User: The target is a lipoate-protein ligase from a Candidatus Bathyarchaeota archaeon, possibly just one domain: MERSADYKASGGKLVRIRLTEEAGHIRSVRITGDFFLIPEESVGKLEKMLEDTPLREQEIRLLVNRFYSATQAQGAGVTPDDFVKALLATREV

The starting nanobody, numbered sequentially rather than by an antibody scheme: QVQLQESGGGLVQPGGSLRLSCAASGTIVSETAMGWYRQAPGKERELVASIDQGASTIYAESVEGRFTISRDNVKNTLYLQMNSLKPEDTAMYYCRDLFRSSWGQGTQVTVSS

A model of the two together, with the target as the first chain:
Amino acid sequence: MERSADYKASGGKLVRIRLTEEAGHIRSVRITGDFFLIPEESVGKLEKMLEDTPLREQEIRLLVNRFYSATQAQGAGVTPDDFVKALLATREV
Amino acid sequence: QVQLQESGGGLVQPGGSLRLSCAASGTIVSETAMGWYRQAPGKERELVASIDQGASTIYAESVEGRFTISRDNVKNTLYLQMNSLKPEDTAMYYCRDLFRSSWGQGTQVTVSS
Repeated sequence: MERSADYKASGGKLVRIRLTEEAGHIRSVRITGDFFLIPEESVGKLEKMLEDTPLREQEIRLLVNRFYSATQAQGAGVTPDDFVKALLATREV
Repeated sequence: QVQLQESGGGLVQPGGSLRLSCAASGTIVSETAMGWYRQAPGKERELVASIDQGASTIYAESVEGRFTISRDNVKNTLYLQMNSLKPEDTAMYYCRDLFRSSWGQGTQVTVSS
């Protein structure tokens, strides 16, 4: 099943999610938008970490928090909570 | 090519302990974020514990205080010490390199009287 969301982050930036879900788990995900992460390549790590993850708040939040602590990513116009909410917004069908 | 091989699972009584191991090749466990996941029959796969390059750990609420993730950088091996085991901990346990989305084959842990 394909799911998507365009989420407006608290700082006004767009977070766009496009994902494929199978049996309640993310199979692939692409995260785009007009936010910035430093280092830039860290978005790909978050995309990889989310593979095979249940599309549930507790699991998503754990992985997003792990992503930030492990990569020391710094976002301009986007927060960790914004990514969590953007991913959960794909459930709105 | 990342290869992860779990071991140490088995049958244990409630309150018992097990130590899981994950031997890694094709990745260096101290240079990535590593994690243990579990999946019980009919349940979703869940992150149990993770350790990053700086040895920072996180745990699922359901296992905090009972499970400890660690690694041996010389042996390139990830560990999960599981204490005070409960029937609810029964699951297939998987080792993962989080940044590469690489999985082991899993080791079964069964907690039953």

Where does it sit?

Model: It covers a largely helical patch of the target, including Lys48, Met49, Leu62, Arg66 and Ala70, plus the loop carrying Glu51. CDR2 lies by the target's Arg66, CDR3 by Met49, and framework residues reach His25 and Arg56. Every structure here is modelled, and every verdict on binding comes from a calculation on the interface, not a measurement. Each mutant is compared with the reference, the best design so far.

User: What happens with serine 101 to threonine, in the binder's CDR3?

Model: Predicted affinity falls sharply. Ser101 rests against the target's Lys48 and hydrogen bonds to Glu51. Threonine touches Glu51 but keeps neither interaction, and the binder's Arg96 stops packing against Met49. The added methyl may leave the hydroxyl badly placed.

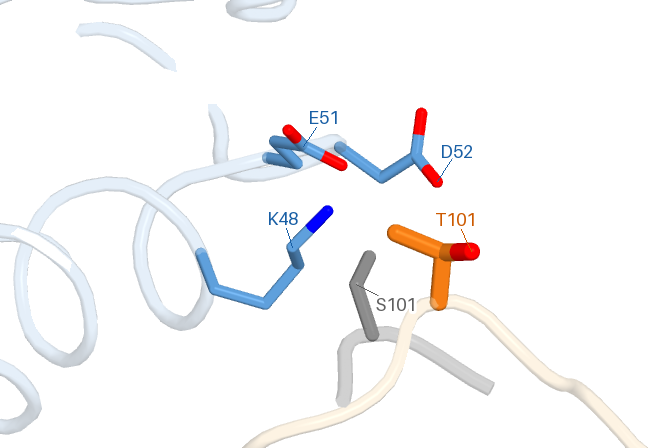
Serine 101 to threonine near Lys48, Glu51 and Asp52, with the old side chain gray, the new one orange and target residues blue. Throughout, dashed lines are the polar contacts of just the one model drawn; the description keeps to bonds found in a majority of the models.

User: And glutamine 53 to tyrosine, in CDR2?

Model: This is a much poorer predicted binder. Gln53 hydrogen bonds to the backbone of the target's Ala70, which a rigid ring may be unable to do from here. The mutant has no reliable modelled position, so its contacts are unknown.

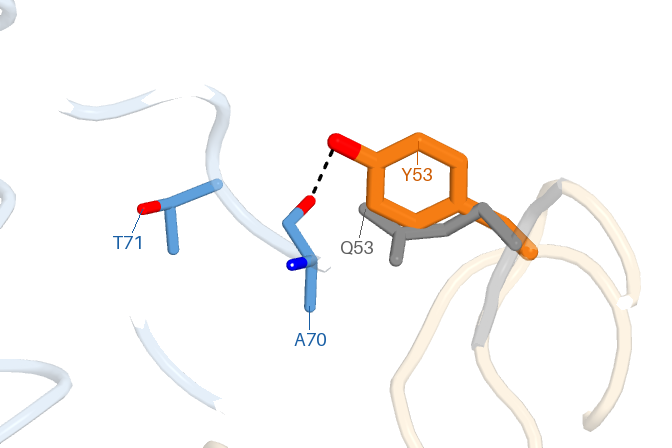
Glutamine 53 to tyrosine beside the target's Ala70 and Thr71.

User: What about isoleucine 58 to aspartate, also in CDR2?

Model: Predicted affinity drops steeply. Ile58 lies against the target's Leu62 and Arg66. Aspartate trades that packing for a salt bridge to Arg66, while the framework's Arg45 and Leu47 lose backbone hydrogen bonds to the target's His25 and Glu59. A charge pair apparently cannot replace nonpolar contact here.

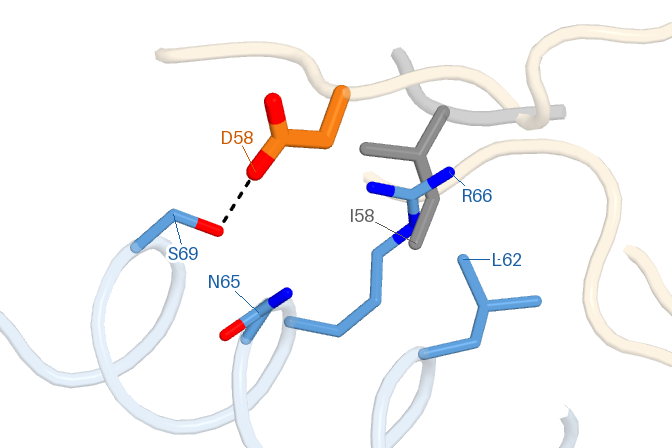
Isoleucine 58 to aspartate with the target's Leu62, Asn65, Arg66 and Ser69.

User: How does alanine 33 to glutamine fare, in CDR1?

Model: It makes a far poorer predicted binder. Ala33 only grazes the target's Arg66 and Ala70, and the mutant cannot be placed with confidence. Light contact need not mean spare room, and glutamine may crowd the interface.

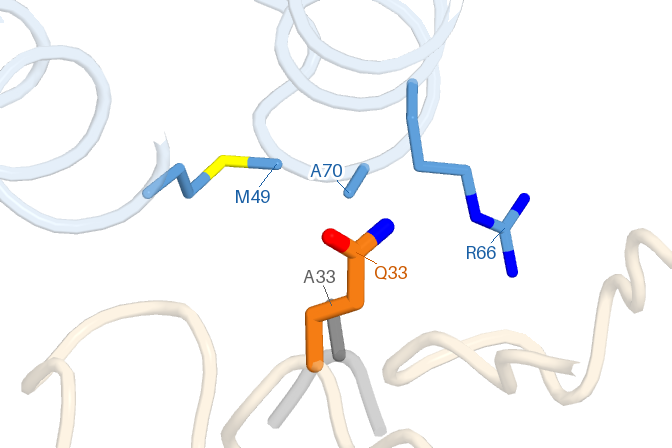
Alanine 33 to glutamine near the target's Met49, Arg66 and Ala70.

User: What does serine 50 to tyrosine do, in CDR2?

Model: Predicted affinity falls a long way. Ser50 sits against the target's Arg66 and hydrogen bonds to it. Tyrosine keeps a hydroxyl but carries it on a large ring, probably too large for this spot, and no dependable complex emerges.

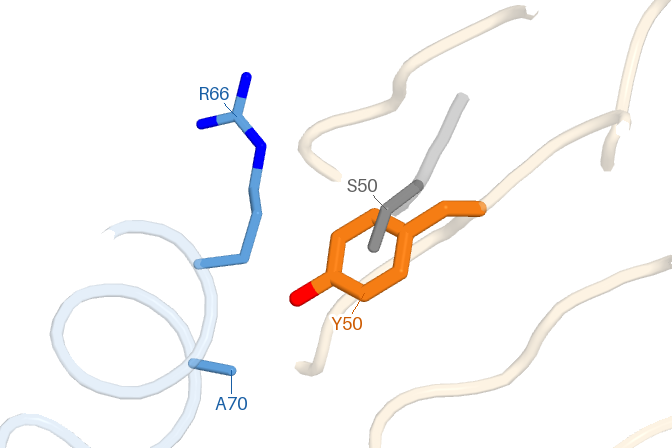
Serine 50 to tyrosine by the target's Arg66 and Ala70.

User: And arginine 96 to tyrosine, in CDR3?

Model: The mutant is a much poorer predicted binder. Arg96 packs against the target's Met49 and hydrogen bonds to the backbone of Lys48, Met49 and Glu51. A guanidinium group can donate to several carbonyls at once, which tyrosine cannot. That is a likely cause, though the mutant's placement is uncertain.

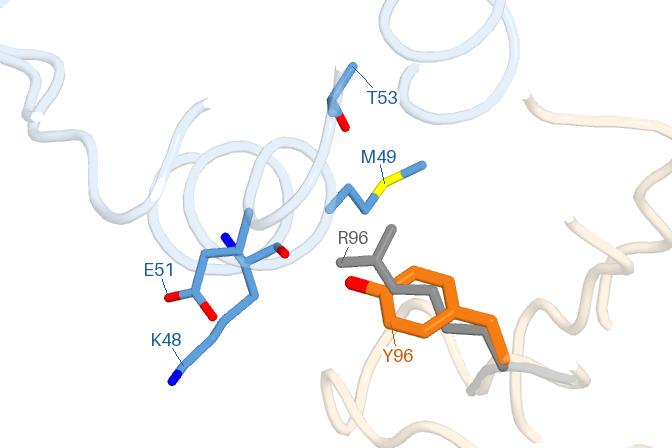
Arginine 96 to tyrosine, overlaid on the reference pose, with the target's Lys48, Met49, Glu51 and Thr53.

User: What about isoleucine 58 to valine?

Model: Predicted affinity falls. Valine, one carbon shorter, still meets the target's Arg66 but no longer Leu62. The binder's Arg45 also loses its hydrogen bond to His25, although a like-charge approach between the binder's Glu46 and the target's Glu59 disappears. Alongside aspartate, this suggests position 58 needs both nonpolar character and reach.

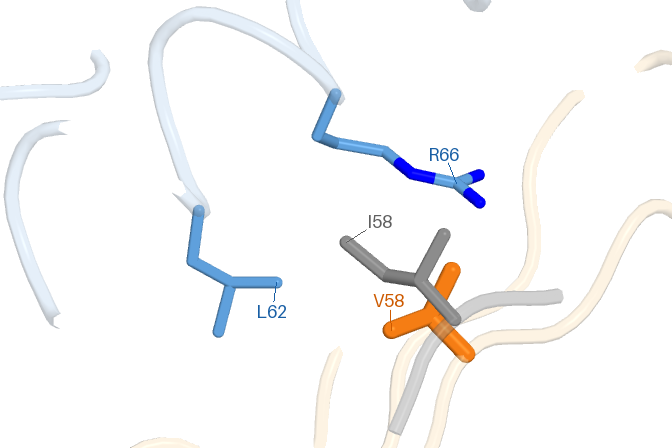
Isoleucine 58 to valine against the target's Leu62 and Arg66.

User: And serine 101 to glycine?

Model: It is a poorer predicted binder, though less so than the threonine mutant. Without a side chain, the residue loses its hydrogen bond to the target's Glu51 and only brushes Lys48. Serine seems to contribute more than just being small.

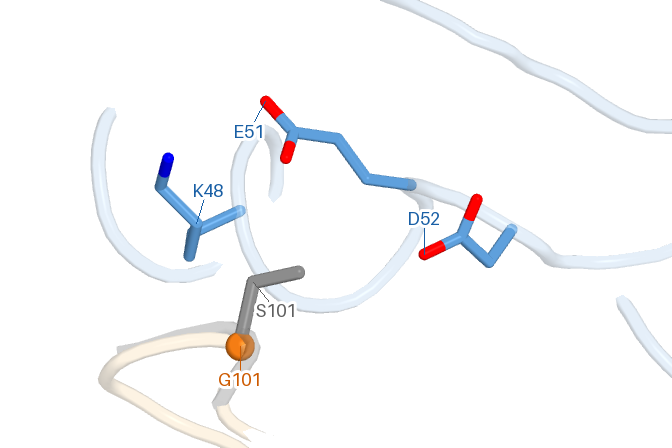
Serine 101 to glycine near the target's Lys48, Glu51 and Asp52.

User: How about serine 50 to arginine?

Model: There is a large fall in predicted affinity. A small hydrogen-bonding partner for the target's Arg66 gives way to a long, positive side chain. No trustworthy arrangement is found, and both crowding and repulsion are plausible reasons.

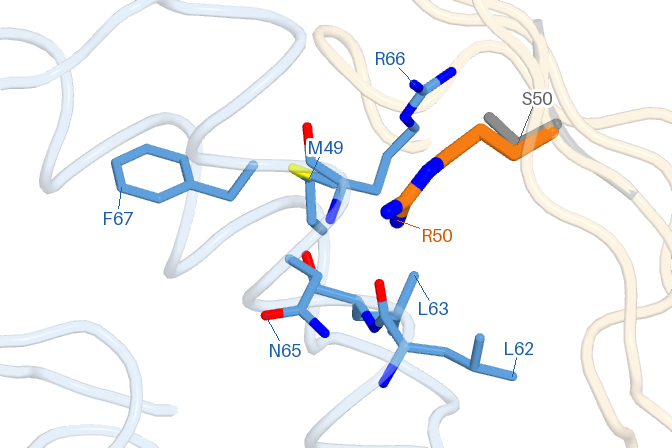
Serine 50 to arginine, overlaid on the reference pose, among target residues including Leu62, Leu63 and Arg66.

User: What comes of leucine 98 to methionine, in CDR3?

Model: Predicted affinity rises, and this mutant becomes the reference. Leu98 touches the target's Met49 and Arg66, whereas methionine keeps only Met49. The contacts don't explain the gain, though a flexible, unbranched chain may settle more easily.

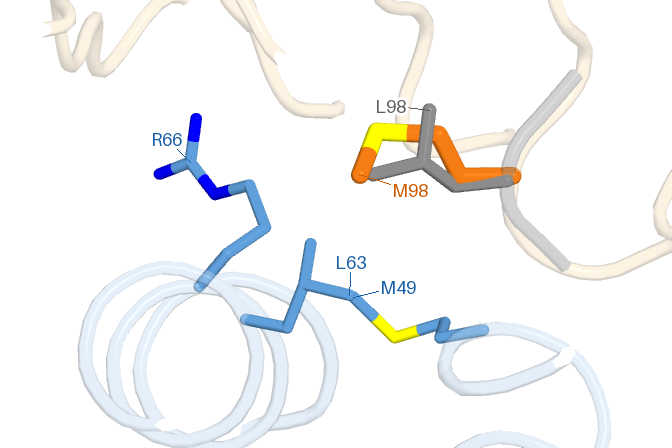
Leucine 98 to methionine with the target's Met49, Leu63 and Arg66.

User: And serine 50 to aspartate?

Model: This is a better predicted binder, so Asp50 joins Met98 in the reference. Serine's hydrogen bonding to the target's Arg66 becomes a salt bridge, probably because aspartate supplies the opposite charge with little added bulk. In the framework, Glu44 loses contact with the target's Pro54, and Leu47 loses its hydrogen bond to Glu59, while Glu46 no longer sits close to that like charge.

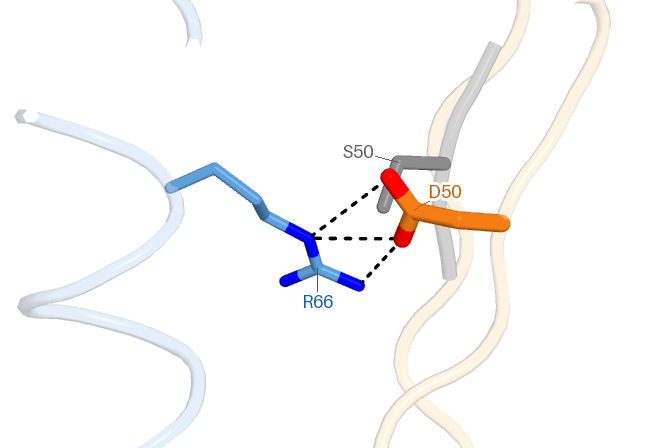
Serine 50 to aspartate facing the target's Arg66.

User: What does serine 101 to leucine do?

Model: Predicted affinity falls heavily. In the current reference, Ser101 nestles against the target's Lys48 and Glu51, hydrogen bonding to the latter. Leucine is bulkier and cannot make that bond, and the model finds no convincing fit.

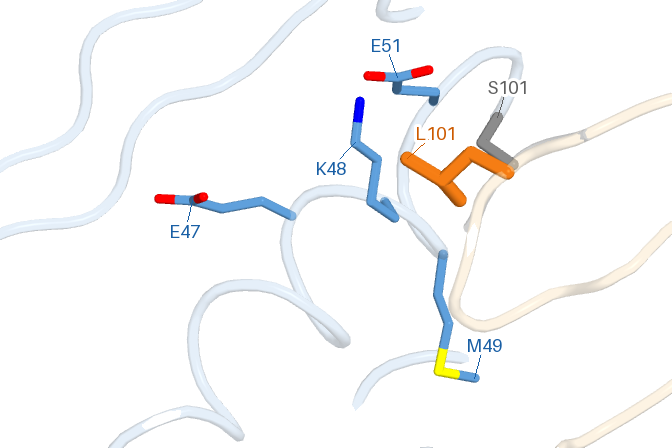
Serine 101 to leucine, overlaid on the reference pose, with the target's Glu47, Lys48, Met49 and Glu51.

User: And serine 101 to lysine?

Model: The result is a far poorer predicted binder, with no well-defined complex. Lysine could in principle pair with the target's Glu51, but it is much longer than serine and brings positive charge near Lys48.

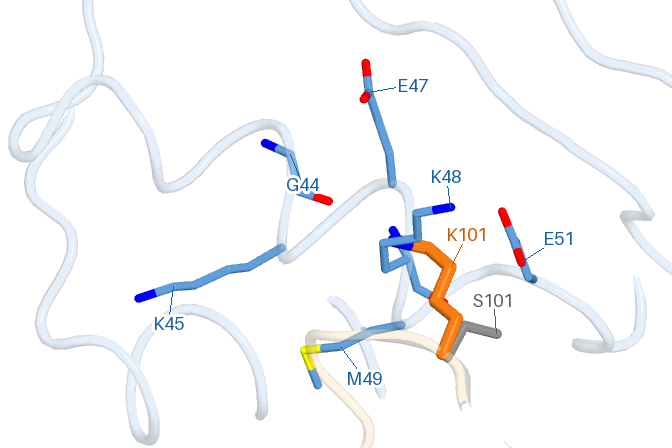
Serine 101 to lysine, overlaid on the reference pose, near target residues including Lys45, Lys48 and Glu51.

User: What about serine 101 to phenylalanine?

Model: Predicted affinity drops greatly, and the binder's position is unresolved. The ring offers no hydroxyl for the target's Glu51. Every larger residue tried here does worse than glycine, which suggests a tight space that serine fills while making a useful bond.

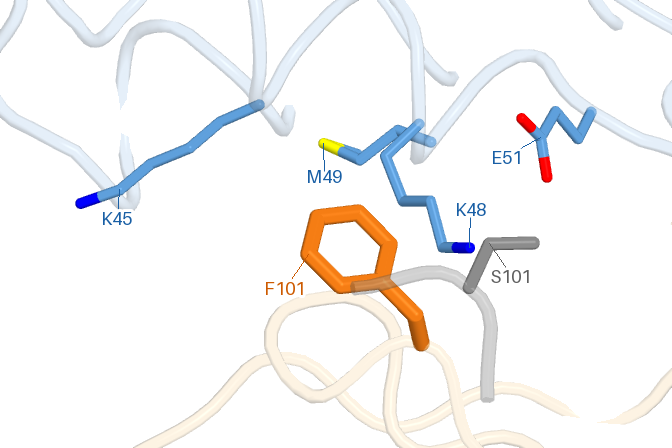
Serine 101 to phenylalanine near the target's Lys45, Lys48, Met49 and Glu51.

User: How does aspartate 50 to glutamate fare?

Model: It is a much poorer predicted binder. Glutamate keeps the charge that pairs Asp50 with the target's Arg66, yet yields no credible docking. Taken with tyrosine and arginine, this implies a strict size limit, where even one extra methylene is too much.

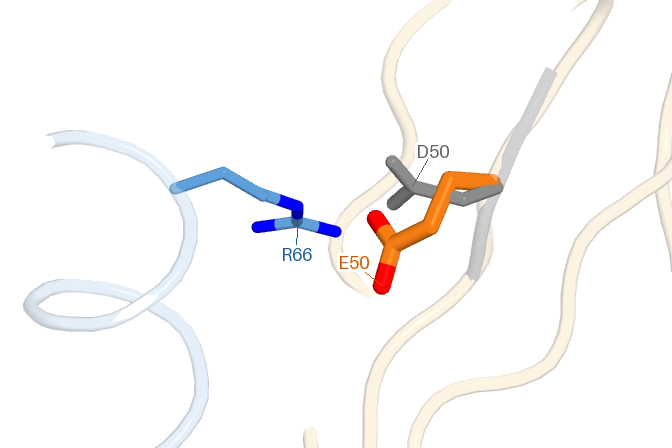
Aspartate 50 to glutamate, overlaid on the reference pose, beside the target's Arg66.

User: And the binder's aspartate 52 to valine, in CDR2?

Model: Predicted affinity rises, making this the new reference. The aspartate touches the target's Arg66 and Ala70 and forms a salt bridge with Arg66, while valine contacts only Ala70. Elsewhere, the binder's Ser56 gains a hydrogen bond to Arg66, Ile58 regains Leu62, and Met98 forms a backbone-to-backbone hydrogen bond with Met49. With Asp50 already pairing with Arg66, a second acid may be worth less than a nonpolar neighbour for Ala70. The substitution is untested without Asp50.

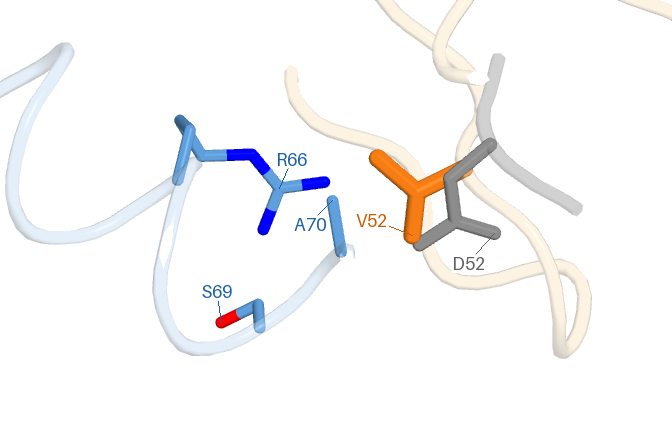
Aspartate 52 to valine by the target's Arg66, Ser69 and Ala70.

User: Which design is best overall?

Model: The one carrying Asp50, Val52 and Met98, a far better predicted binder than the start, with a confidently modelled interface: QVQLQESGGGLVQPGGSLRLSCAASGTIVSETAMGWYRQAPGKERELVADIVQGASTIYAESVEGRFTISRDNVKNTLYLQMNSLKPEDTAMYYCRDMFRSSWGQGTQVTVSS

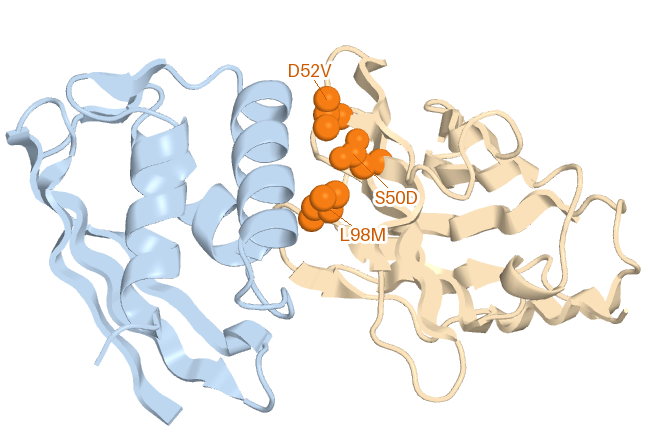
The final complex, with the target pale blue, the binder pale orange and side chains that differ from the start as orange spheres.

User: So what does this target want from a binder?

Model: Around the target's Arg66, the predictions favor a short acid at binder position 50, a compact nonpolar residue at 52 against Ala70, and isoleucine at 58 to reach Leu62. They also favor keeping the small Ala33, and Gln53 over tyrosine.

Around the target's Met49, they favor arginine at 96 to engage the backbone, methionine at 98, and serine at 101 to bond with Glu51.

Other binder residues help form the modelled interface but are never varied. Phe99 lies against the target's Lys45, Met49, Ala70 and Thr71, Ser56 bonds to Arg66, Trp103 bonds to the target's Asp52, and Glu44 pairs with Arg56.

The predictions disfavor anything longer than aspartate at 50, any of the tested replacements at 101, and a shorter or charged residue at 58. They also caution against adding salt bridges for their own sake: one to Arg66 helps from position 50, fails to replace packing at 58, and proves dispensable at 52 once Asp50 is present.